Refining a minibinder against a Thalassomonas tetratricopeptide repeat protein

The binder covers a surface of this Thalassomonas protein that includes a largely hydrophobic helical face, an extended stretch near the N-terminus, and loop and strand residues near the C-terminus. The binder has 75 residues, with a helix and four strands. All structures and effects here are predicted, and none comes from a binding measurement.

Target sequence: MKTETTYHKAAFTKSSFIKVTTATALLTVLLATSAFANTHAATEAAGFKIAVIDGSSGSARILSGEYQKGLEEITEDYRHNTNSSYAWEYELGLCVANLKMQRLTAAQTACSRAITTMPRHMKRSRKGRYLHSIALSNRGIVRYISADFSGALTDFNTAVTINKNLLVEQNLARLTNSLTINNTKAPADSFAATAYTKSRSE

Starting binder: MKVDENVDTGELMSLLMKIVQFLEDNGELFKLKSFGDIDVRYDEKRHLILARAGRFDFIYEPDDDELYWRNRDDD

The two are predicted to dock like this:
Amino acid sequence: MKTETTYHKAAFTKSSFIKVTTATALLTVLLATSAFANTHAATEAAGFKIAVIDGSSGSARILSGEYQKGLEEITEDYRHNTNSSYAWEYELGLCVANLKMQRLTAAQTACSRAITTMPRHMKRSRKGRYLHSIALSNRGIVRYISADFSGALTDFNTAVTINKNLLVEQNLARLTNSLTINNTKAPADSFAATAYTKSRSE
Amino acid sequence: MKVDENVDTGELMSLLMKIVQFLEDNGELFKLKSFGDIDVRYDEKRHLILARAGRFDFIYEPDDDELYWRNRDDD
């Protein structure tokens, strides 16, 4: 008579997203702080930390809660912008403003444009990797709120891989804390048997 | 020993990514409305993370980075 529950090995069509690590040395690295001091401020959405580039178009309006005015300021400045190397910064501001106004489709579009228009040479620099990571983290939050969980996890994982920083690590912790809420639920004998039998993937 | 505060965030993130990918591959991801719908338990003695999402039970083995599943409807 079988006393074990049979489990099957999961097989995935995409395997590159599986490992995310919280750096055990994270605390010491974060205490050293980057040379970028004050490169961004933060605001919140759904408990996540959303990066706002300090001194960028519309940033003061966004940080003061004047999201529509921030959006209008960014749109006006962007319309007059002739340098494509700055498009990413305007788009990131538009992403945050639209997110705070609950315009999720517009927010995701703007965040995606921020990521794609960020100059390639900038993405190779230490500061640029940090900003690239911040932009991905912001899009991950937009995707999470939009219930695009697969896209959100992809963006968070890419962000931490590109650059381990306090904002991204706090957002990862926020994400996984949703899971740990249920650790105090009734005894888990309703989960898996004390023993289990593994089978090969079907 | 305390299990809840010592569960590694990286292991939880790996578990979460695998569960979401599994549900997506099985056409069940749309049923997940938030990550709070996933029940999680740590078996420290065996170093396993147990999880329940919808009709599926999962066992994650962090040491081998392997996810195992069962469908409770098959009971």
């Amino acid at each position: 008579m079988k006393t074990e529950t049979t489990y099957h090995k999961a097989a995935f069509t995409k395997s590159s997203f599986i490992k995310v690590t919280t750096a055990t040395a994270l605390l010491t690295v974060l205490l050293a702080t980057s040379a970028f001091a004050n490169t961004h401020a933060a605001t919140e959405a759904a408990g996540f930390k959303i990066a706002v580039i300090d001194g960028s178009s519309g940033s003061a309006r966004i940080l003061s809660g004047e999201y529509q005015k921030g959006l209008e300021e960014i749109t006006e400045d962007y319309r007059h912008n002739t340098n494509s190397s700055y498009a990413w910064e305007y788009e990131l501001g538009l992403c945050v403003a639209n997110l705070k106004m609950q315009r999720l489709t517009a927010a995701q579009t703007a965040c995606s444009r921020a990521i794609t228009t960020m100059p390639r040479h900038m993405k190779r620099s230490r500061k640029g990797r940090y900003l690239h990571s911040i932009a991905l983290s912001n899009r991950g939050i937009v995707r999470y709120i939009s219930a695009d969980f697969s896209g959100a996890l992809t963006d968070f994982n890419t962000a931490v891989t590109i650059n381990k920083n306090l904002l991204v690590e706090q957002n990862l912790a926020r994400l996984t804390n949703s899971l740990t809420i249920n650790n105090t639920k009734a005894p888990a004998d309703s989960f898996a048997a004390t023993a289990y039998t593994k089978s090969r993937s079907e | 020993m305390k299990v809840d505060e010592n569960v590694d965030t990286g292991e939880l993130m790996s578990l979460l990514m695998k569960i979401v990918q599994f549900l997506e591959d099985n056409g069940e991801l749309f049923k997940l409305k938030s990550f709070g719908d996933i029940d999680v338990r740590y078996d420290e003695k065996r170093h396993l993370i147990l999880a329940r999402a919808g009709r599926f039970d999962f066992i994650y083995e962090p040491d081998d980075d392997e996810l195992y599943w069962r469908n409770r409807d098959d009971d």

Each design makes one or two substitutions in the best design so far, initially the starting binder, and is compared with it.

Benchmarked against the starting binder, Lys33Ile/Trp69Tyr ranks far lower for predicted binding. The binder's Lys33, in a loop, only grazes target Phe149, while Trp69, in the fourth strand, lies against target His8 and Ala10 and pairs backbones with His8. The variant cannot be placed reliably, and the loss cannot be assigned to either substitution.

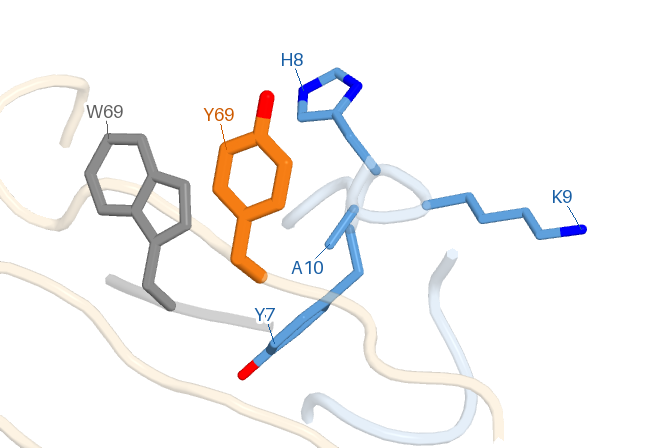
Trp69Tyr beside target Tyr7, His8, Lys9 and Ala10, with the old side chain gray, the new one orange and target residues blue. These views use one predicted model apiece and draw its polar contacts as dashes; the text goes by what most predictions agree on, which may be fewer bonds.

Introducing Trp69Leu into the binder sharply lowers its predicted affinity, again leaving no dependable complex. Leucine keeps the backbone groups that pair with target His8, so the broad indole ring probably matters, either for covering His8 and Ala10 or for supporting the binder's fold.

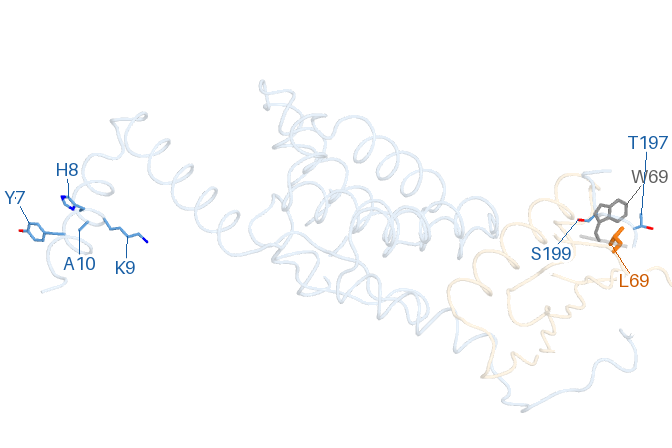
Trp69Leu with target Tyr7 to Ala10, Thr197 and Ser199.

Where Arg52Asn is made, computed affinity falls steeply. From the second strand, arginine rests on target Phe191 and hydrogen-bonds to the backbone of Ser190. Asparagine is probably too short to do both, although the variant's position is too uncertain to show this.

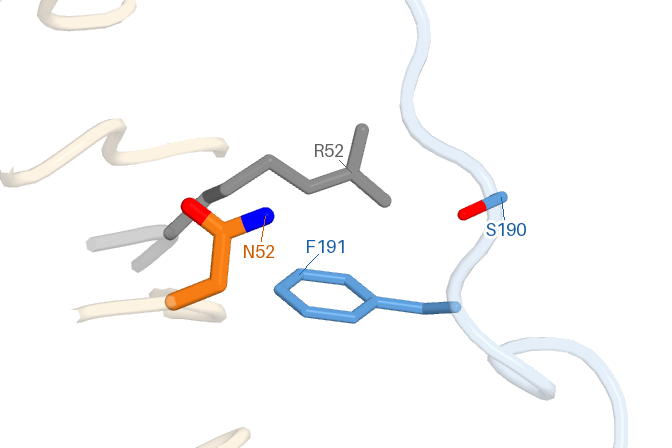
Arg52Asn with target Ser190 and Phe191.

Per the model, Leu48Tyr probably lowers affinity. Both side chains meet target Tyr196 from the second strand, so the contacts do not explain the decline. Leucine stays.

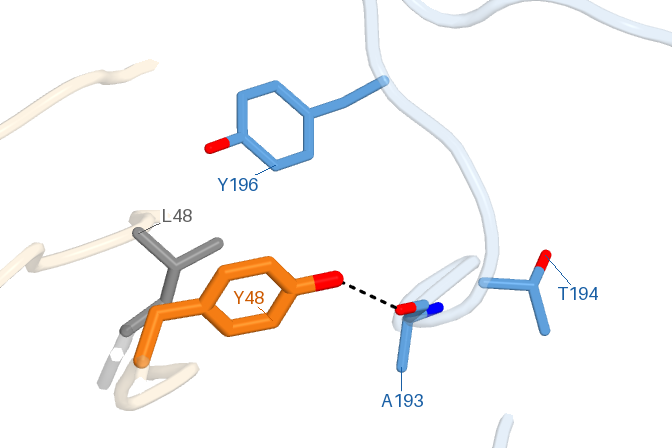
Leu48Tyr with target Ala193, Thr194 and Tyr196.

The modelled grip of the Arg41Lys variant neither tightens nor loosens appreciably. Lysine keeps this first-strand position against target Phe191 and adds Ala192. Both side chains are long and positively charged, which may make them interchangeable here. Arginine is retained.

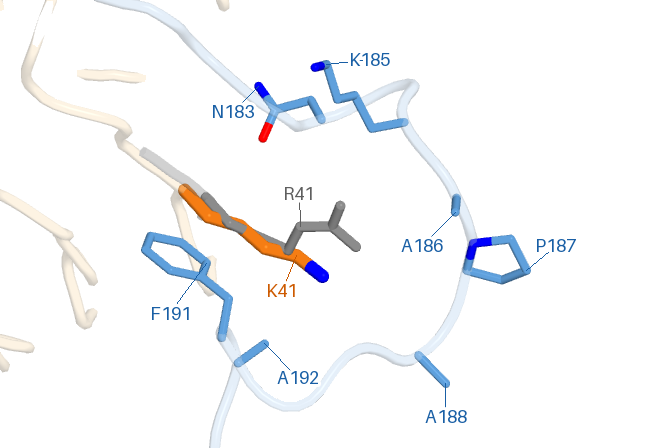
Arg41Lys with target Asn183, Lys185 to Ala188, Phe191 and Ala192.

With Arg46Lys, predicted binding stays put. This loop arginine only brushes target Ala193 and Thr194, and lysine makes no lasting contact, so there seems to be little to lose. The substitution is not kept.

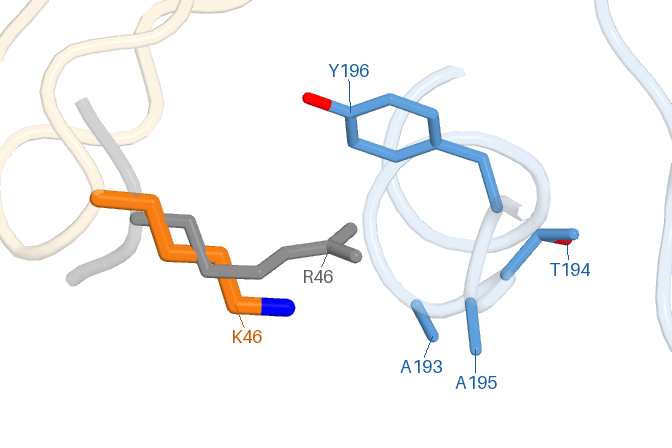
Arg46Lys with target Ala193 to Tyr196.

Benchmarked against the starting binder, Leu16Val ranks far lower for predicted binding and has no trustworthy placement. Leucine reaches from the binder's helix to target Leu153 and Leu179. Valine is shorter and its β-branching suits helices less well, so it may both leave a gap and weaken the helix.

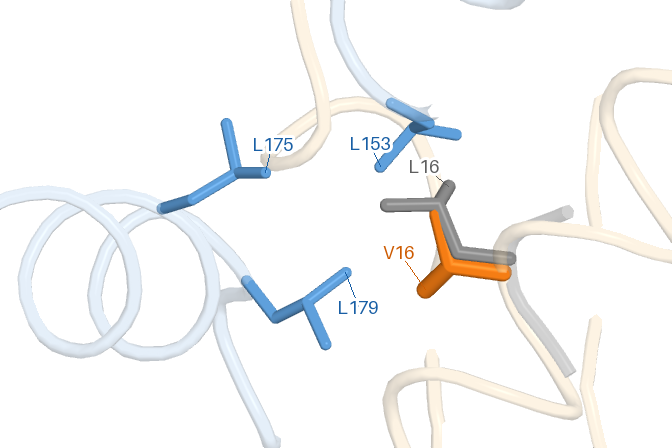
Leu16Val with target Leu153, Leu175 and Leu179.

Introducing Ser14Asn raises the binder's predicted affinity. Serine, on the helix, hydrogen-bonds to the backbone of target Val20. Asparagine preserves that bond and also nestles against Lys19 and Val20, so it appears to add contact with this target loop without giving up its polar partner. This becomes the best design so far.

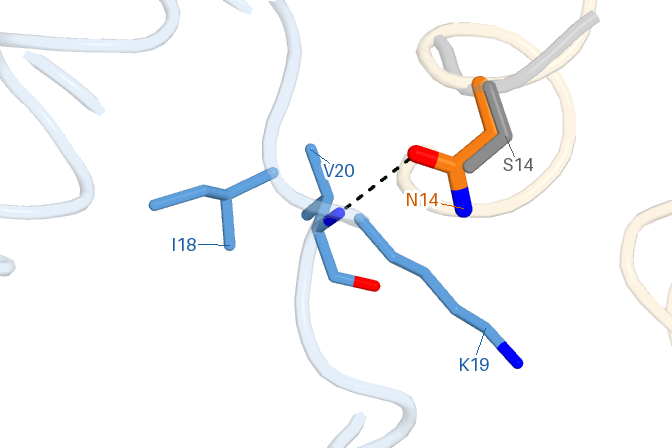
Ser14Asn with target Ile18, Lys19 and Val20.

Where Leu50Phe is added, computed affinity climbs. Leucine in the second strand touches target Phe191, while phenylalanine covers both Phe191 and Ala192. The larger aromatic ring plausibly fills out this nonpolar patch. Elsewhere, binder Met13 picks up target Thr176, and binder Val40 picks up target Ile181. Phe50 is carried forward with Asn14.

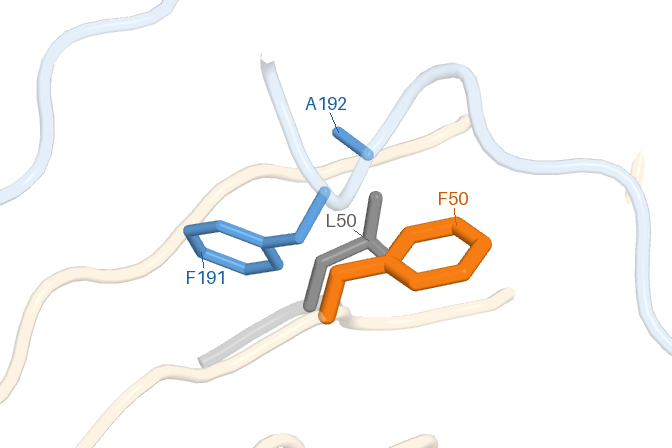
Leu50Phe with target Phe191 and Ala192.

Per the model, Tyr68Trp probably does not alter affinity. Either ring, on the fourth strand, lies against target Tyr7, His8, Lys9 and Lys198, so the larger one finds no new partner. Elsewhere, contacts are merely traded: binder Leu16 moves from target Leu175 to Leu179, and binder Phe50 replaces Leu48 against target Tyr196. The best design so far keeps tyrosine.

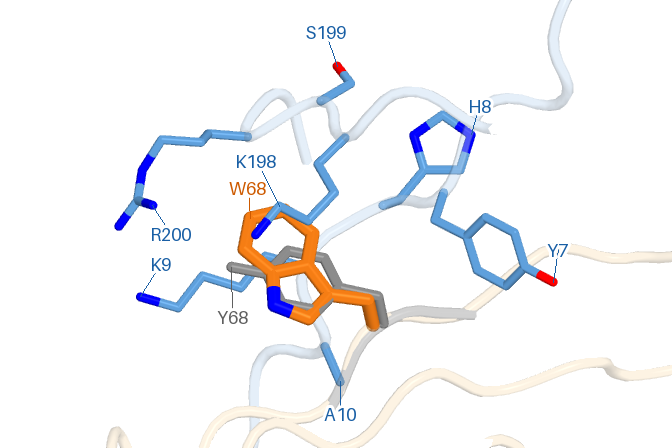
Tyr68Trp with target Tyr7 to Ala10 and Lys198 to Arg200.

The predicted grip of the Leu29Thr variant loosens greatly, and no reliable complex emerges. This loop leucine hardly reaches target Ser150, so its interface contacts do not explain the loss. It may instead support the binder's own structure in a way that the smaller, more polar threonine cannot.

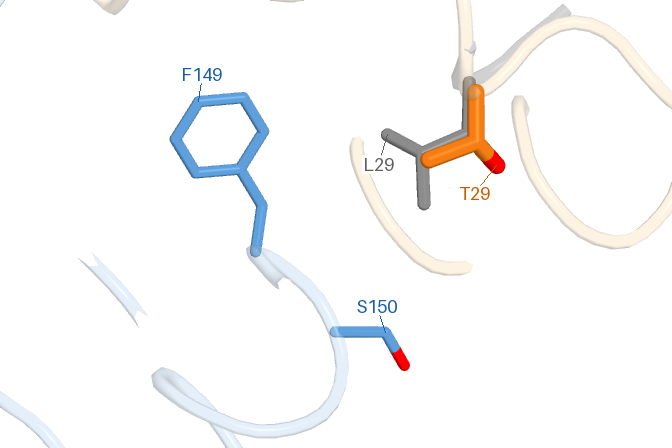
Leu29Thr, with the variant laid onto the earlier design's pose, beside target Phe149 and Ser150.

With Arg41Tyr/Tyr68Trp, predicted binding goes up. Arg41 by now touches only target Ala192, whereas tyrosine spreads across Asn182, Phe191 and Ala192. Trp68 keeps the partners that Tyr68 has, and binder Phe50 again takes over target Tyr196 from Leu48. Because Tyr68Trp alone makes little difference, the flat ring of Tyr41 is the likelier source of the gain, although it may depend on Trp68. Both substitutions join the best design so far.

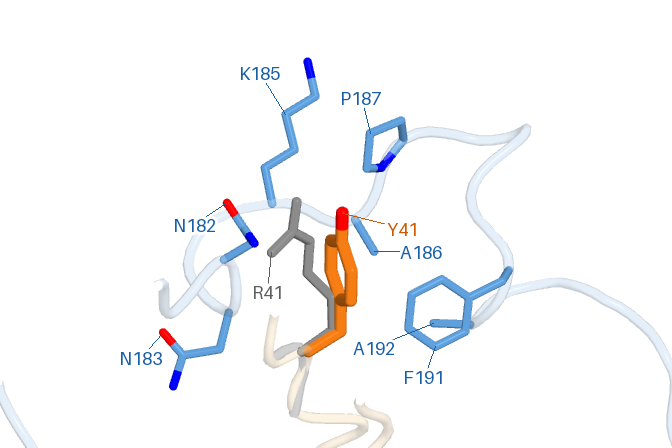
Arg41Tyr with target Asn182, Asn183, Lys185 to Pro187, Phe191 and Ala192.

Benchmarked against the best design so far, Arg52Leu/Leu67Arg ranks far lower for predicted binding and cannot be positioned with confidence. Binder Arg52 lies on target Phe191, while Leu67, in the fourth strand, touches target Ala10 and pairs with its backbone. Shortening residue 52 could hurt, as it does with asparagine, and so could a charge beside Ala10, but the two effects cannot be separated.

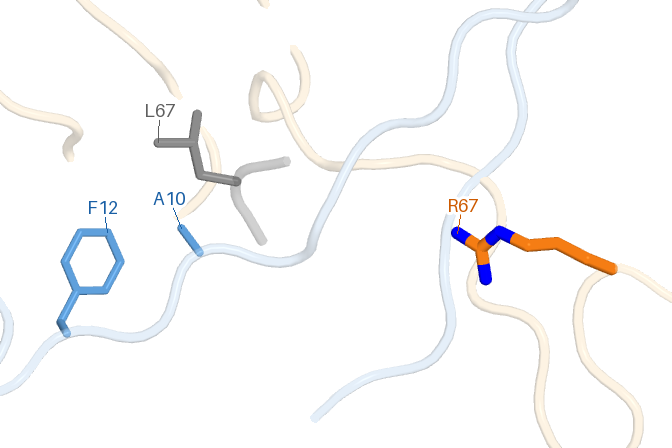
Leu67Arg, with the variant laid onto the earlier design's pose, beside target Ala10 and Phe12.

Introducing Arg70Ile lowers predicted affinity. Both side chains meet target Thr5 and Tyr7 from the fourth strand, so local contacts offer no explanation. Farther away, binder Phe35 and Gly36 let go of target Ser178, and binder Leu12 loses target Leu179. Gains, including a salt bridge from binder Glu24 to target Lys14, apparently do not compensate. Arginine stays.

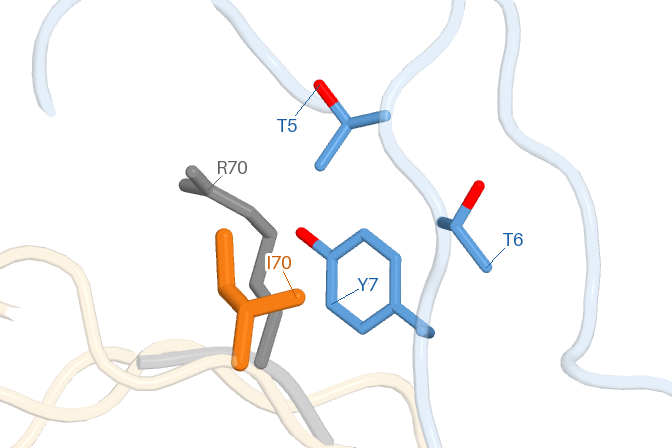
Arg70Ile with target Thr5, Thr6 and Tyr7.

Where Pro62Arg is made, computed affinity slips. The loop proline only skims target Lys19, and arginine finds no stable partner. Proline's rigidity may help set the turn between the binder's third and fourth strands. Other contacts shift too, with binder Tyr41 trading target Ala192 for Lys185 and binder Phe50 ceding target Tyr196 to Leu48. Proline is retained.

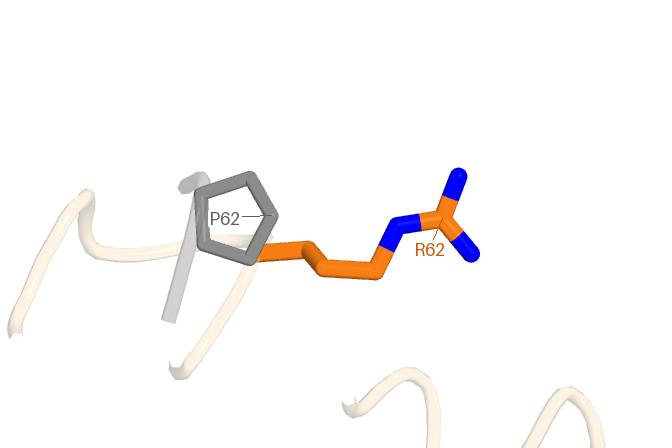
Pro62Arg, with no target residue close enough to be drawn.

The best design overall carries Ser14Asn/Arg41Tyr/Leu50Phe/Tyr68Trp. Its predicted binding is far better than that of the starting binder, and its interface is modelled with confidence.

Final binder: MKVDENVDTGELMNLLMKIVQFLEDNGELFKLKSFGDIDVYYDEKRHLIFARAGRFDFIYEPDDDELWWRNRDDD

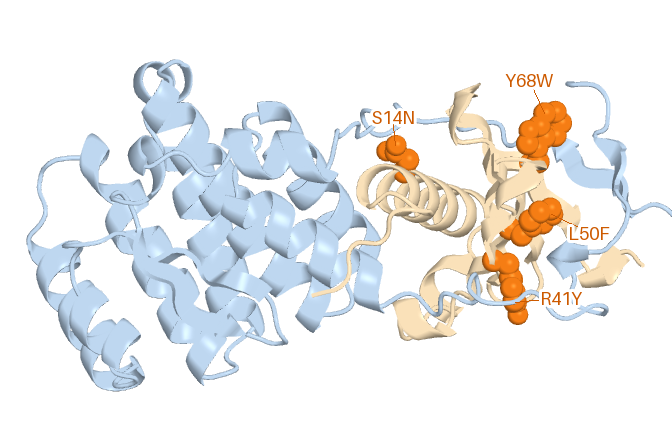
The whole final complex, with the target pale blue, the binder pale orange and the side chains that differ from the start as orange spheres.

Against the target's helical face, around Phe149, Leu153 and Leu175, the predictions favor sizeable hydrophobic side chains. The binder supplies Leu16, where valine fares poorly, along with the untested Met13, Met17 and Phe35. At the target's Lys19 and Val20, they favor asparagine at binder position 14, which combines a hydrogen bond to the backbone with close contact. Around target Phe191 and Ala192, they favor aromatic rings at binder positions 41 and 50, with the long Arg52 alongside.

Along the target's N-terminal stretch, the favored binder pairs backbones through Leu67 and Trp69, retains the indole at 69 and arginine at 70, and accepts tyrosine or tryptophan at 68. The predictions argue against shrinking binder residues 16, 52 or 69, enlarging Leu48 to tyrosine, or assuming that loop residues such as Leu29 and Pro62 are free to change because they scarcely reach the target.